# Mutating a minibinder against the autoproteolytic subunit of DNA polymerase V

Target, the autoproteolytic subunit of bacterial translesion error-prone DNA polymerase V: MKLQLFSTGKELPPQAHPLFADLASCGFPSPAADYVESDLDLHDYCIRHPSATYYLRASGDSMADGSLYNGDLLVVDSAEKPRHGDIVVASMQGEFTVKRLLLTPRLTLQPMNASWSPIYPDPDELDIFGVVTHIIHRPREMY

Starting binder: SREIFEYLDQLERDVAEIISNERQRRRIVRILRAFRTSFERIERAGLPPTEEAREAMYRLLRRKVLEIVDPEDRQEVLRRIDELYEEFVRRLRQ

Predicted starting complex, target first:
């Protein structure tokens, strides 16, 4: 998939806050980007359920196997029904976490870091809070 | 701010008294603790929780109550969630 770069002339609003990917953290901003001279509204393109969509920033000590990196911005849709292979935000043991959901052959939460073992949760104790619909990775970190 | 943690702590105490089904009670308490942990991490990072983050938590929590809690307890839990949230928001404006 090829991403198209669009200039908005603005950064994300201050209400955008990070969420830690391996130990999911809280940061639920609404998008508030202005768009400049573009036929493509990135917000409208990426977000199907605006009132149910929130952003999380991946952070922490664990690194993904190439699909989720520290500092990545996650677009999370809480109205989307989770499917096999989706990356989801789930709660486990009193913390939010980001995992790949596998439904067959067995309910599995696969860590984003391939070096960590799968988790096989009790279906009655798994709570999913949204499907990660987009991961926005900045190839060069900018501070 | 301490207000979000006071909200979550009071709500945990209230739901423990309202929800009669032990499994449902444990799930809601676990969810409240997950939100608490998330806001603790934001605070330690020097970032105040935004209004949008608090409202997302509020909407997600209500949705989970609708999914998890039996009808007989559900309305009382939702009422407490709403009442405490209204009080919490009011205190932030002061």
């Amino acid at each position: 998939m090829k991403l198209q770069l669009f200039s908005t002339g603005k950064e994300l609003p201050p209400q955008a806050h990070p969420l830690f990917a391996d130990l999911a953290s809280c940061g639920f901003p609404s998008p508030a980007a202005d768009y400049v001279e573009s036929d493509l509204d990135l917000h409208d393109y990426c977000i199907r359920h605006p009132s149910a969509t929130y952003y999380l920033r991946a952070s922490g000590d664990s690194m993904a196997d190439g699909s989720l990196y520290n500092g990545d911005l996650l677009v999370v849709d809480s109205a989307e029904k989770p499917r096999h292979g989706d990356i989801v935000v789930a709660s486990m043991q009193g913390e939010f976490t980001v995992k790949r959901l596998l439904l067959t052959p067995r309910l599995t939460l696969q860590p984003m870091n391939a070096s960590w073992s799968p988790i096989y949760p009790d279906p009655d104790e798994l709570d999913i809070f949204g499907v990660v619909t987009h991961i926005i990775h900045r190839p060069r970190e900018m501070y | 701010s301490r207000e979000i943690f006071e909200y979550l702590d009071q709500l945990e105490r209230d739901v423990a008294e309202i929800i009669s089904n032990e499994r449902q009670r444990r799930r809601i308490v676990r969810i409240l603790r997950a939100f608490r942990t998330s806001f603790e991490r934001i605070e330690r990072a020097g970032l105040p929780p935004t209004e949008e983050a608090r409202e997302a938590m509020y909407r997600l929590l209500r949705r989970k109550v609708l999914e998890i809690v039996d009808p007989e307890d559900r309305q009382e839990v939702l009422r407490r969630i709403d009442e405490l949230y209204e009080e919490f928001v009011r205190r932030l404006r002061q």

The site combines target strand residues, including aromatic Y54, F96 and F129 and acidic E95 and D127, with loop residues S78, G94, D124 and E125. From binder helix 2, I31, A34 and F35 lie against target F96 or F129, while R23, R27 and R41 form salt bridges to target D124, D127 and E95, respectively. From helix 3, L60 meets target Y54 and F129, R63 hydrogen-bonds to target S78, and K64 bonds to the target's I128 backbone.

All structures and binding outcomes here are computed predictions, not measurements. Each mutant is made from, and compared with, the running best, initially the starting binder.

## L47→M + R63→Q

With L47→M + R63→Q, predicted affinity is essentially unchanged. Binder loop position 47 stays off the interface. Glutamine at 63 keeps arginine's hydrogen bonds to target S78, suggesting that they need no positive charge. Neither mutation is retained.

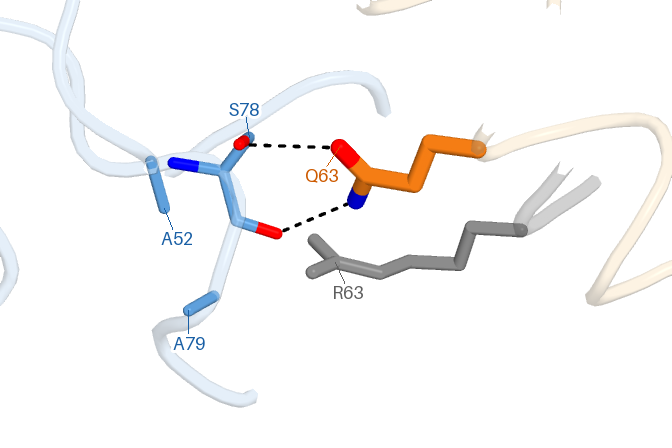
R63→Q near target S78 and A79, with the old side chain gray, the new one orange and target residues blue. The close-ups each come from a single predicted structure, whose polar contacts are dashed; only those that persist from model to model count as bonds in the text.

## L47→I + E52→Q

L47→I + E52→Q also leaves predicted affinity level. Position 47 again makes no lasting contact. In helix 3, Q52 reaches target S30, P31 and D34, hydrogen-bonding to the last, where glutamate had no partner. These additions bring no net benefit, and the starting binder stands.

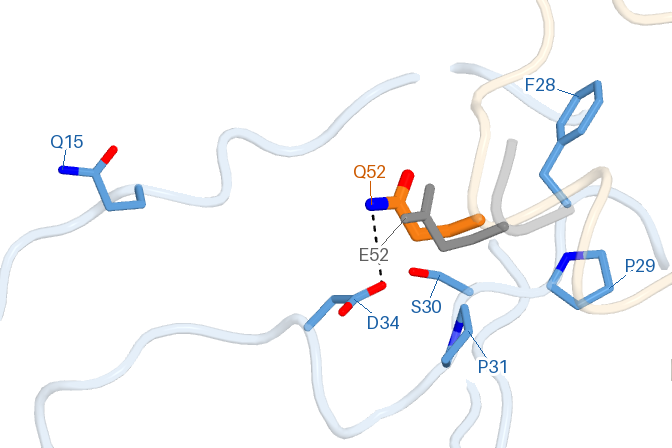
E52→Q with target S30, P31 and D34.

## R63→D

Predicted affinity holds steady with R63→D. The short, acidic side chain gives up the bonds to target S78, while binder A56 meets target Y54 in a shifted pose. The S78 bonds thus appear dispensable here, though R63 stays in the running best.

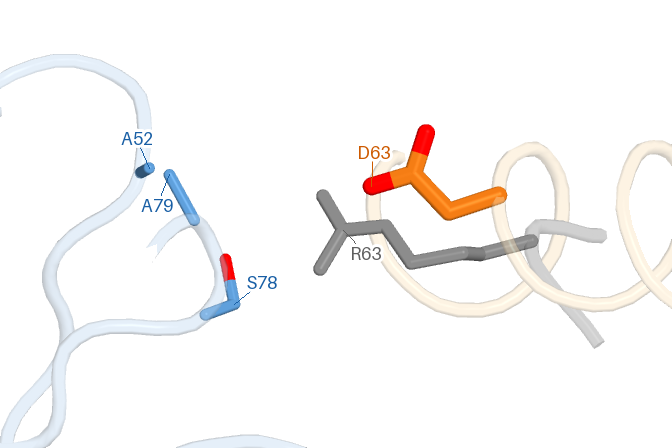
R63→D near target A52, S78 and A79.

## E55→A

E55→A makes no appreciable difference to predicted affinity and is not kept. Neither side chain engages the target from this helix 3 position, although binder R30 slips off target E125.

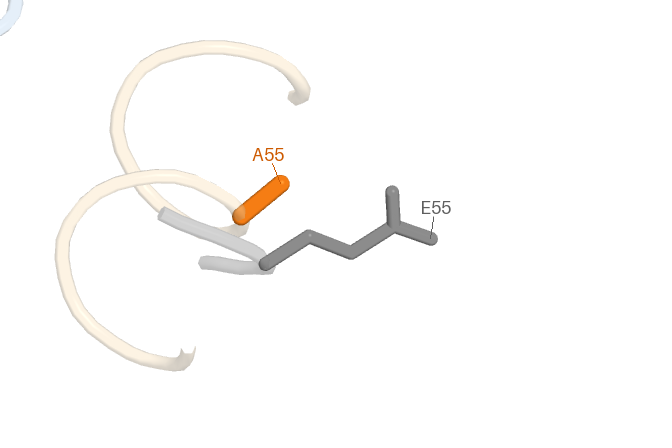
E55→A, with no target residue close enough to be drawn.

## F39→Y + A53→D + A56→F

For F39→Y + A53→D + A56→F, predicted affinity is far lower. None of these positions had a steady partner, and only F56 acquires one, target Y54. Meanwhile binder L60 loses Y54, F35 loses target F129, and R63 loses its bond to the target's S78 backbone. The bulky ring may displace the helices, but its effect is not isolated.

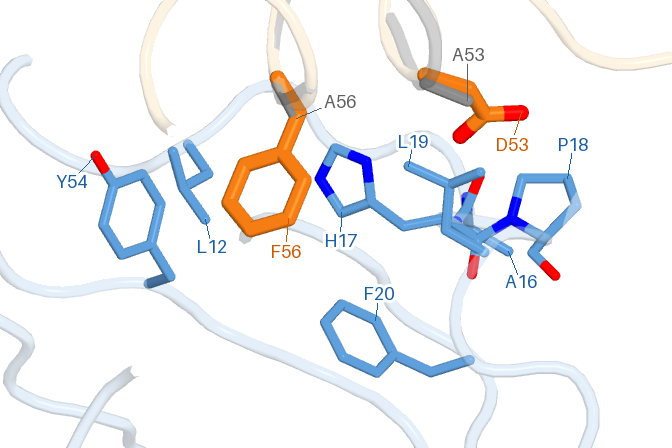
A53→D and A56→F near target L19, F20 and Y54, with the old binder laid onto the new pose.

## T37→N + I42→M + A56→T

T37→N + I42→M + A56→T gives higher predicted affinity and becomes the running best. In helix 2, N37 trades threonine's contact with target E95 for a hydrogen bond to the target's G94 backbone, a natural partner for an amide. Positions 42 and 56, previously unengaged, now reach target G27 and Y54, respectively. Threonine may fit beside Y54 without the crowding of phenylalanine, though the credit belongs to the set.

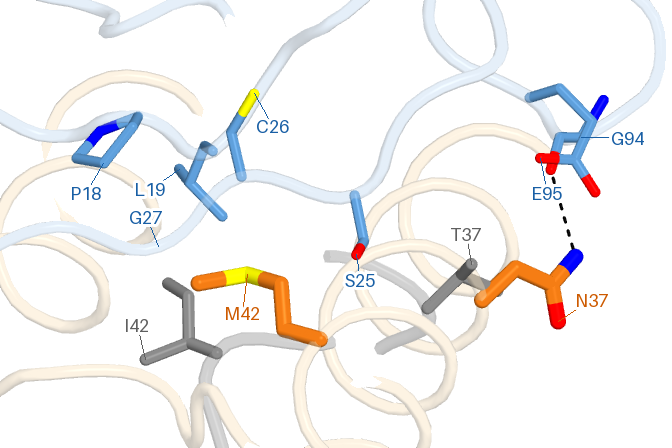
I42→M and T37→N with target G27, G94 and E95.

## F35→V + E51→Y

Predicted affinity is much lower with F35→V + E51→Y. Binder F35 spanned target F96 and F129, whereas valine reaches only F96, and binder R63 also loses its bond to the target's S78 backbone. Position 51 remains clear of the target, making the missing aromatic ring the likelier cause.

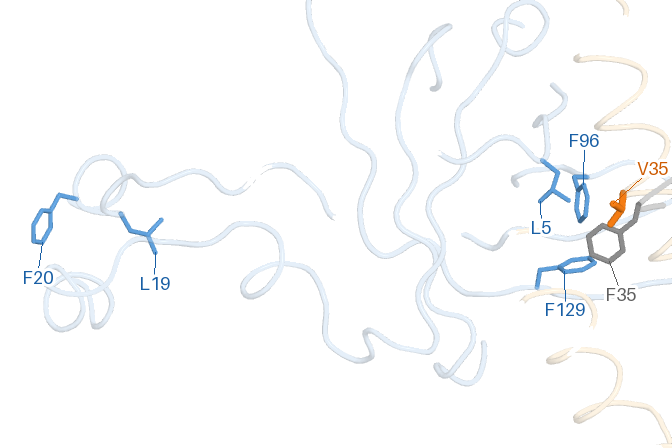
F35→V with target F96 and F129.

## I31→L + R63→K

I31→L + R63→K lowers predicted affinity. Leucine keeps target F129 but turns from D127 to F96, while lysine preserves the contacts with target S78. Binder F35 and L60 both lose F129, and a new salt bridge from binder R26 to target E125 does not compensate. Leucine's different branching may disturb this hydrophobic cluster.

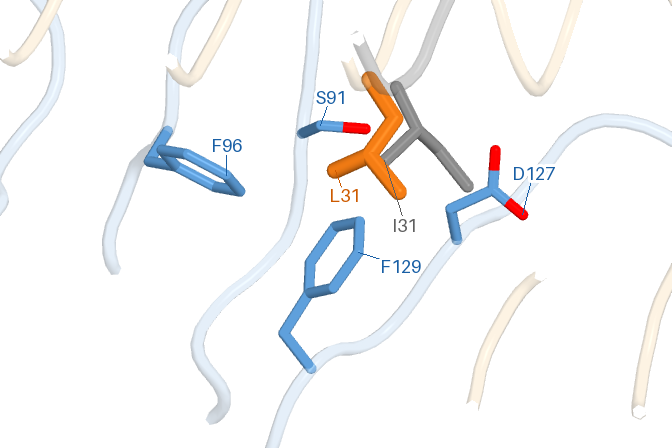
I31→L with target F96, D127 and F129.

## R33→P + F39→A

R33→P + F39→A leaves predicted affinity about where it was. Position 33 only grazes target G94 in either form, and 39 has no steady partner. Proline usually strains a helix, and binder A34 does lose its packing against G94, yet no net penalty emerges. The running best is unchanged.

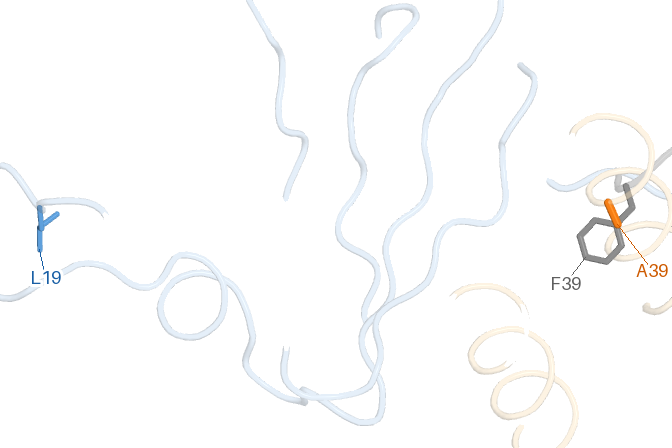
F39→A near target L19.

## F35→I + R63→S

With F35→I + R63→S, predicted affinity is lower. Like valine, isoleucine touches target F96 but misses F129, and serine loses target S78. Since R63→D shed the S78 contacts without cost in the starting binder, suspicion falls mainly on position 35.

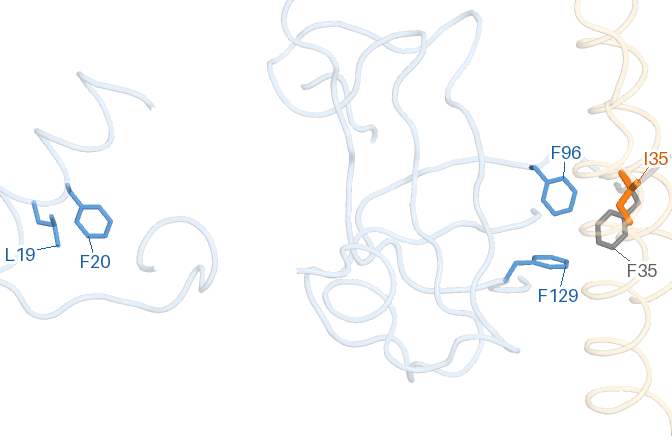
F35→I with target F96 and F129.

## F35→M + T56→A + L60→F

F35→M + T56→A + L60→F likewise has lower predicted affinity. Methionine also misses target F129. A56 still touches target Y54, but F60 leaves it for F96 while keeping F129. Binder I31 and K64 both lose F129, and K64 exchanges its bond to the target's I128 backbone for a salt bridge to D127. A ring at 60 apparently does not substitute for one at 35.

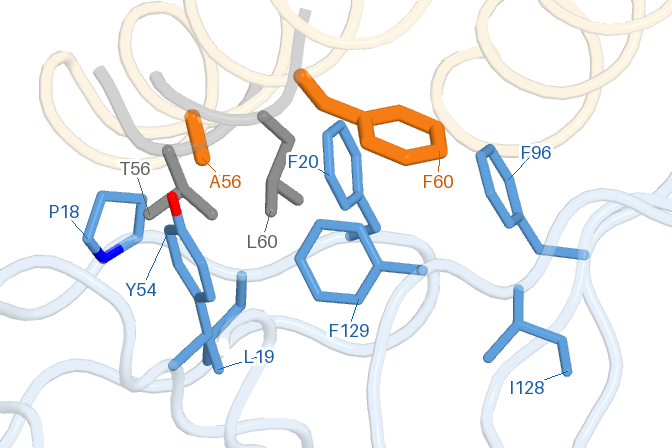
L60→F and T56→A with target Y54, F96 and F129.

## A34→M + L60→Q

Predicted affinity falls sharply with A34→M + L60→Q. Methionine adds target S91 and F129 to alanine's contacts with G94, E95 and F96. Glutamine keeps target Y54 and hydrogen-bonds to S78, but loses F129. Crowding at 34 or a polar group in the hydrophobic cluster could each outweigh the added contacts.

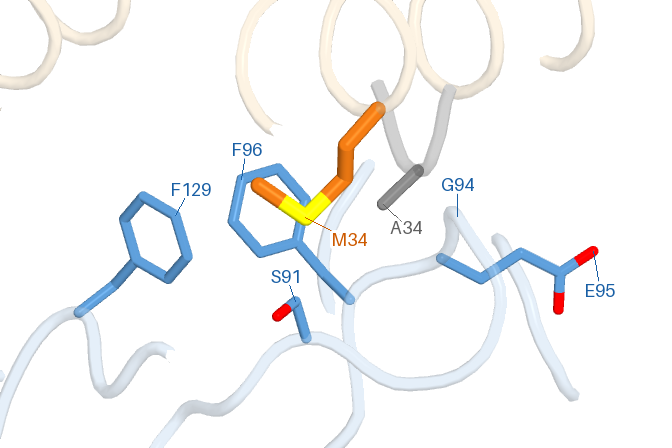
A34→M with target S91, G94, E95, F96 and F129.

## R23→K + R27→M + L60→W

For R23→K + R27→M + L60→W, predicted affinity is far lower. K23 forms a salt bridge to target D124, which arginine only brushed in the running best. Uncharged M27 forfeits the bridge to target D127, although binder R30 takes it up. Tryptophan adds target V89 to leucine's partners, while binder A34 loses target E95. The large ring and the lost charge are both plausible causes.

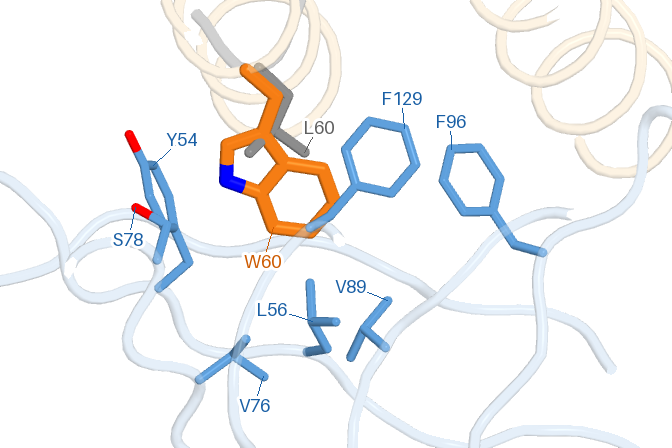
L60→W with target Y54, V89 and F129.

## R30→N + R41→D

R30→N + R41→D yields higher predicted affinity, and both mutations join the running best. Arginine at 30 bonded to the target's D124 backbone; asparagine instead rests against target Q93 and hydrogen-bonds to E125. Position 41 abandons its salt bridge with target E95 and meets target K2, whose positive charge suits aspartate. Binder R26 gains a bridge to target E125, and R23 settles against D124. Local charge matching may explain the gain, but neither mutation is tested alone.

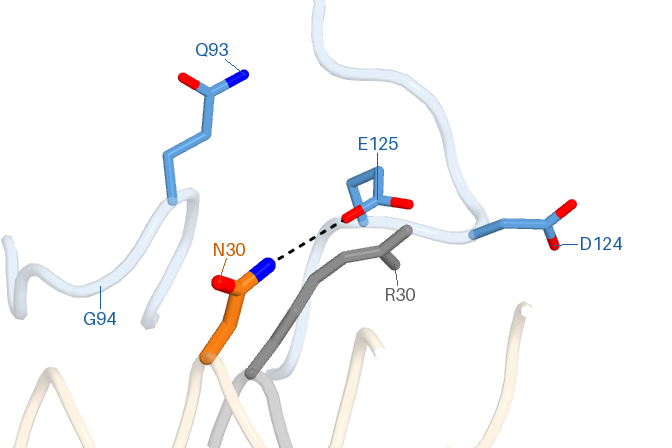
R30→N with target Q93, D124 and E125.

## I31→V + A34→R + S38→Y

With I31→V + A34→R + S38→Y, predicted affinity is much lower. No reliable bound arrangement emerges, so the new contacts are unknown. In the running best, I31 touches target D127 and F129, A34 sits against target G94 to F96, and S38 touches target F96 and bonds to the L3 backbone. Arginine and tyrosine may be too large for this close approach.

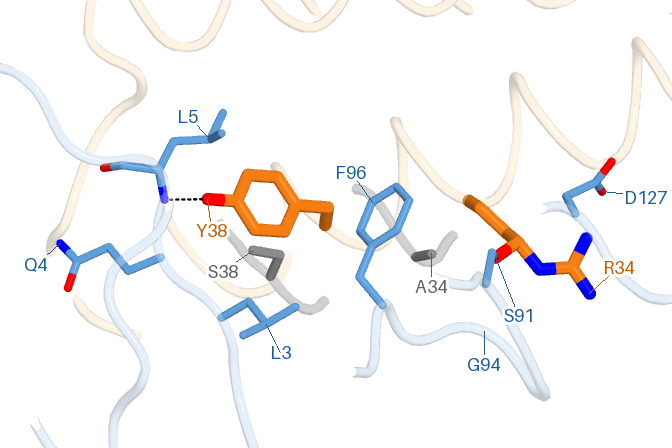
A34→R and S38→Y near target L3, G94 and F96.

## A34→R + L60→W

A34→R + L60→W also sends predicted affinity far lower and leaves the binder's placement uncertain. Both mutations enlarge side chains that lay against the target's aromatic patch. Each has already appeared in a mutant with a steep predicted loss, so neither can be singled out.

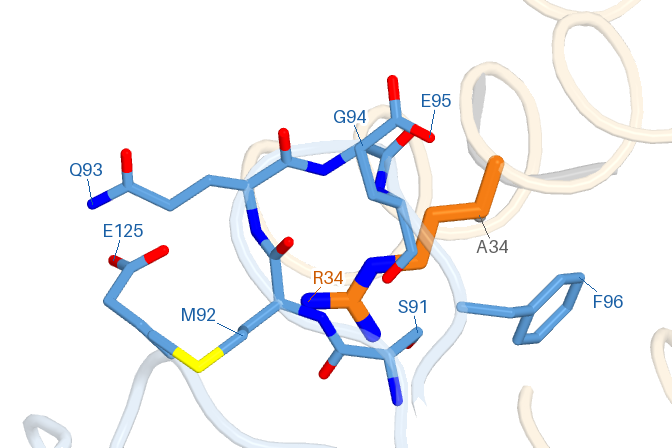
A34→R near target G94, E95 and F96, with the mutant laid onto the earlier design's pose.

## S38→M

Predicted affinity is higher with S38→M, which is retained. Methionine gives up serine's hydrogen bond to the target's L3 backbone, but lies along target L3, Q4 and L5 while keeping F96. This single mutation accounts for the gain, probably because a flexible, nonpolar side chain joins the target's N-terminal strand to the hydrophobic interface.

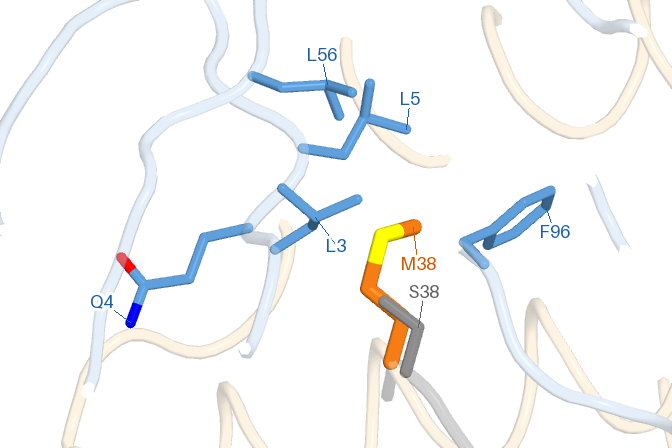
S38→M with target L3, Q4, L5 and F96.

## The final design

The best design overall carries R30→N + T37→N + S38→M + R41→D + I42→M + A56→T. Its predicted affinity is far higher than the starting binder's, and its interface is modelled with confidence.

Final binder: SREIFEYLDQLERDVAEIISNERQRRRIVNILRAFRNMFEDMERAGLPPTEEARETMYRLLRRKVLEIVDPEDRQEVLRRIDELYEEFVRRLRQ

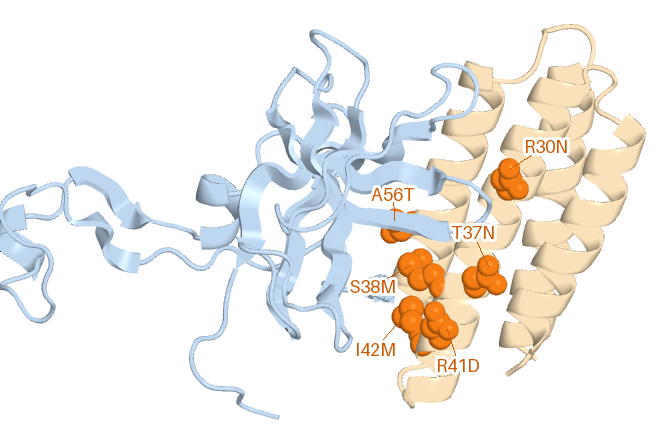
The final complex, target pale blue and binder pale orange, with side chains that differ from the start as orange spheres.

## What the target wants

The predictions favor a closely fitted hydrophobic cluster on target Y54, F96 and F129: isoleucine at binder position 31, small alanine at 34, aromatic phenylalanine at 35, modest threonine at 56 and leucine at 60. Methionine at 38, the only improvement isolated, extends this cluster to the target's N-terminal strand, where binder F39, A53 and T56 also meet target L5 and M42 meets target Q4.

Around it, they favor complementary polar groups: binder arginines at 23, 26 and 27 facing target D124, E125 and D127, asparagines at 30 and 37 near target Q93 to E95, aspartate at 41 paired with target K2, and lysine at 64 bonding to the target's I128 backbone. Binder positions 47, 55 and 63 appear more tolerant.

The changes to avoid, though all were tested alongside others, are enlarging A34, replacing the ring of F35, reshaping I31, placing a bulky ring at 38 or 56, and making L60 larger or polar. Extra contacts seem to offer little when the fit around target F96 and F129 is disturbed.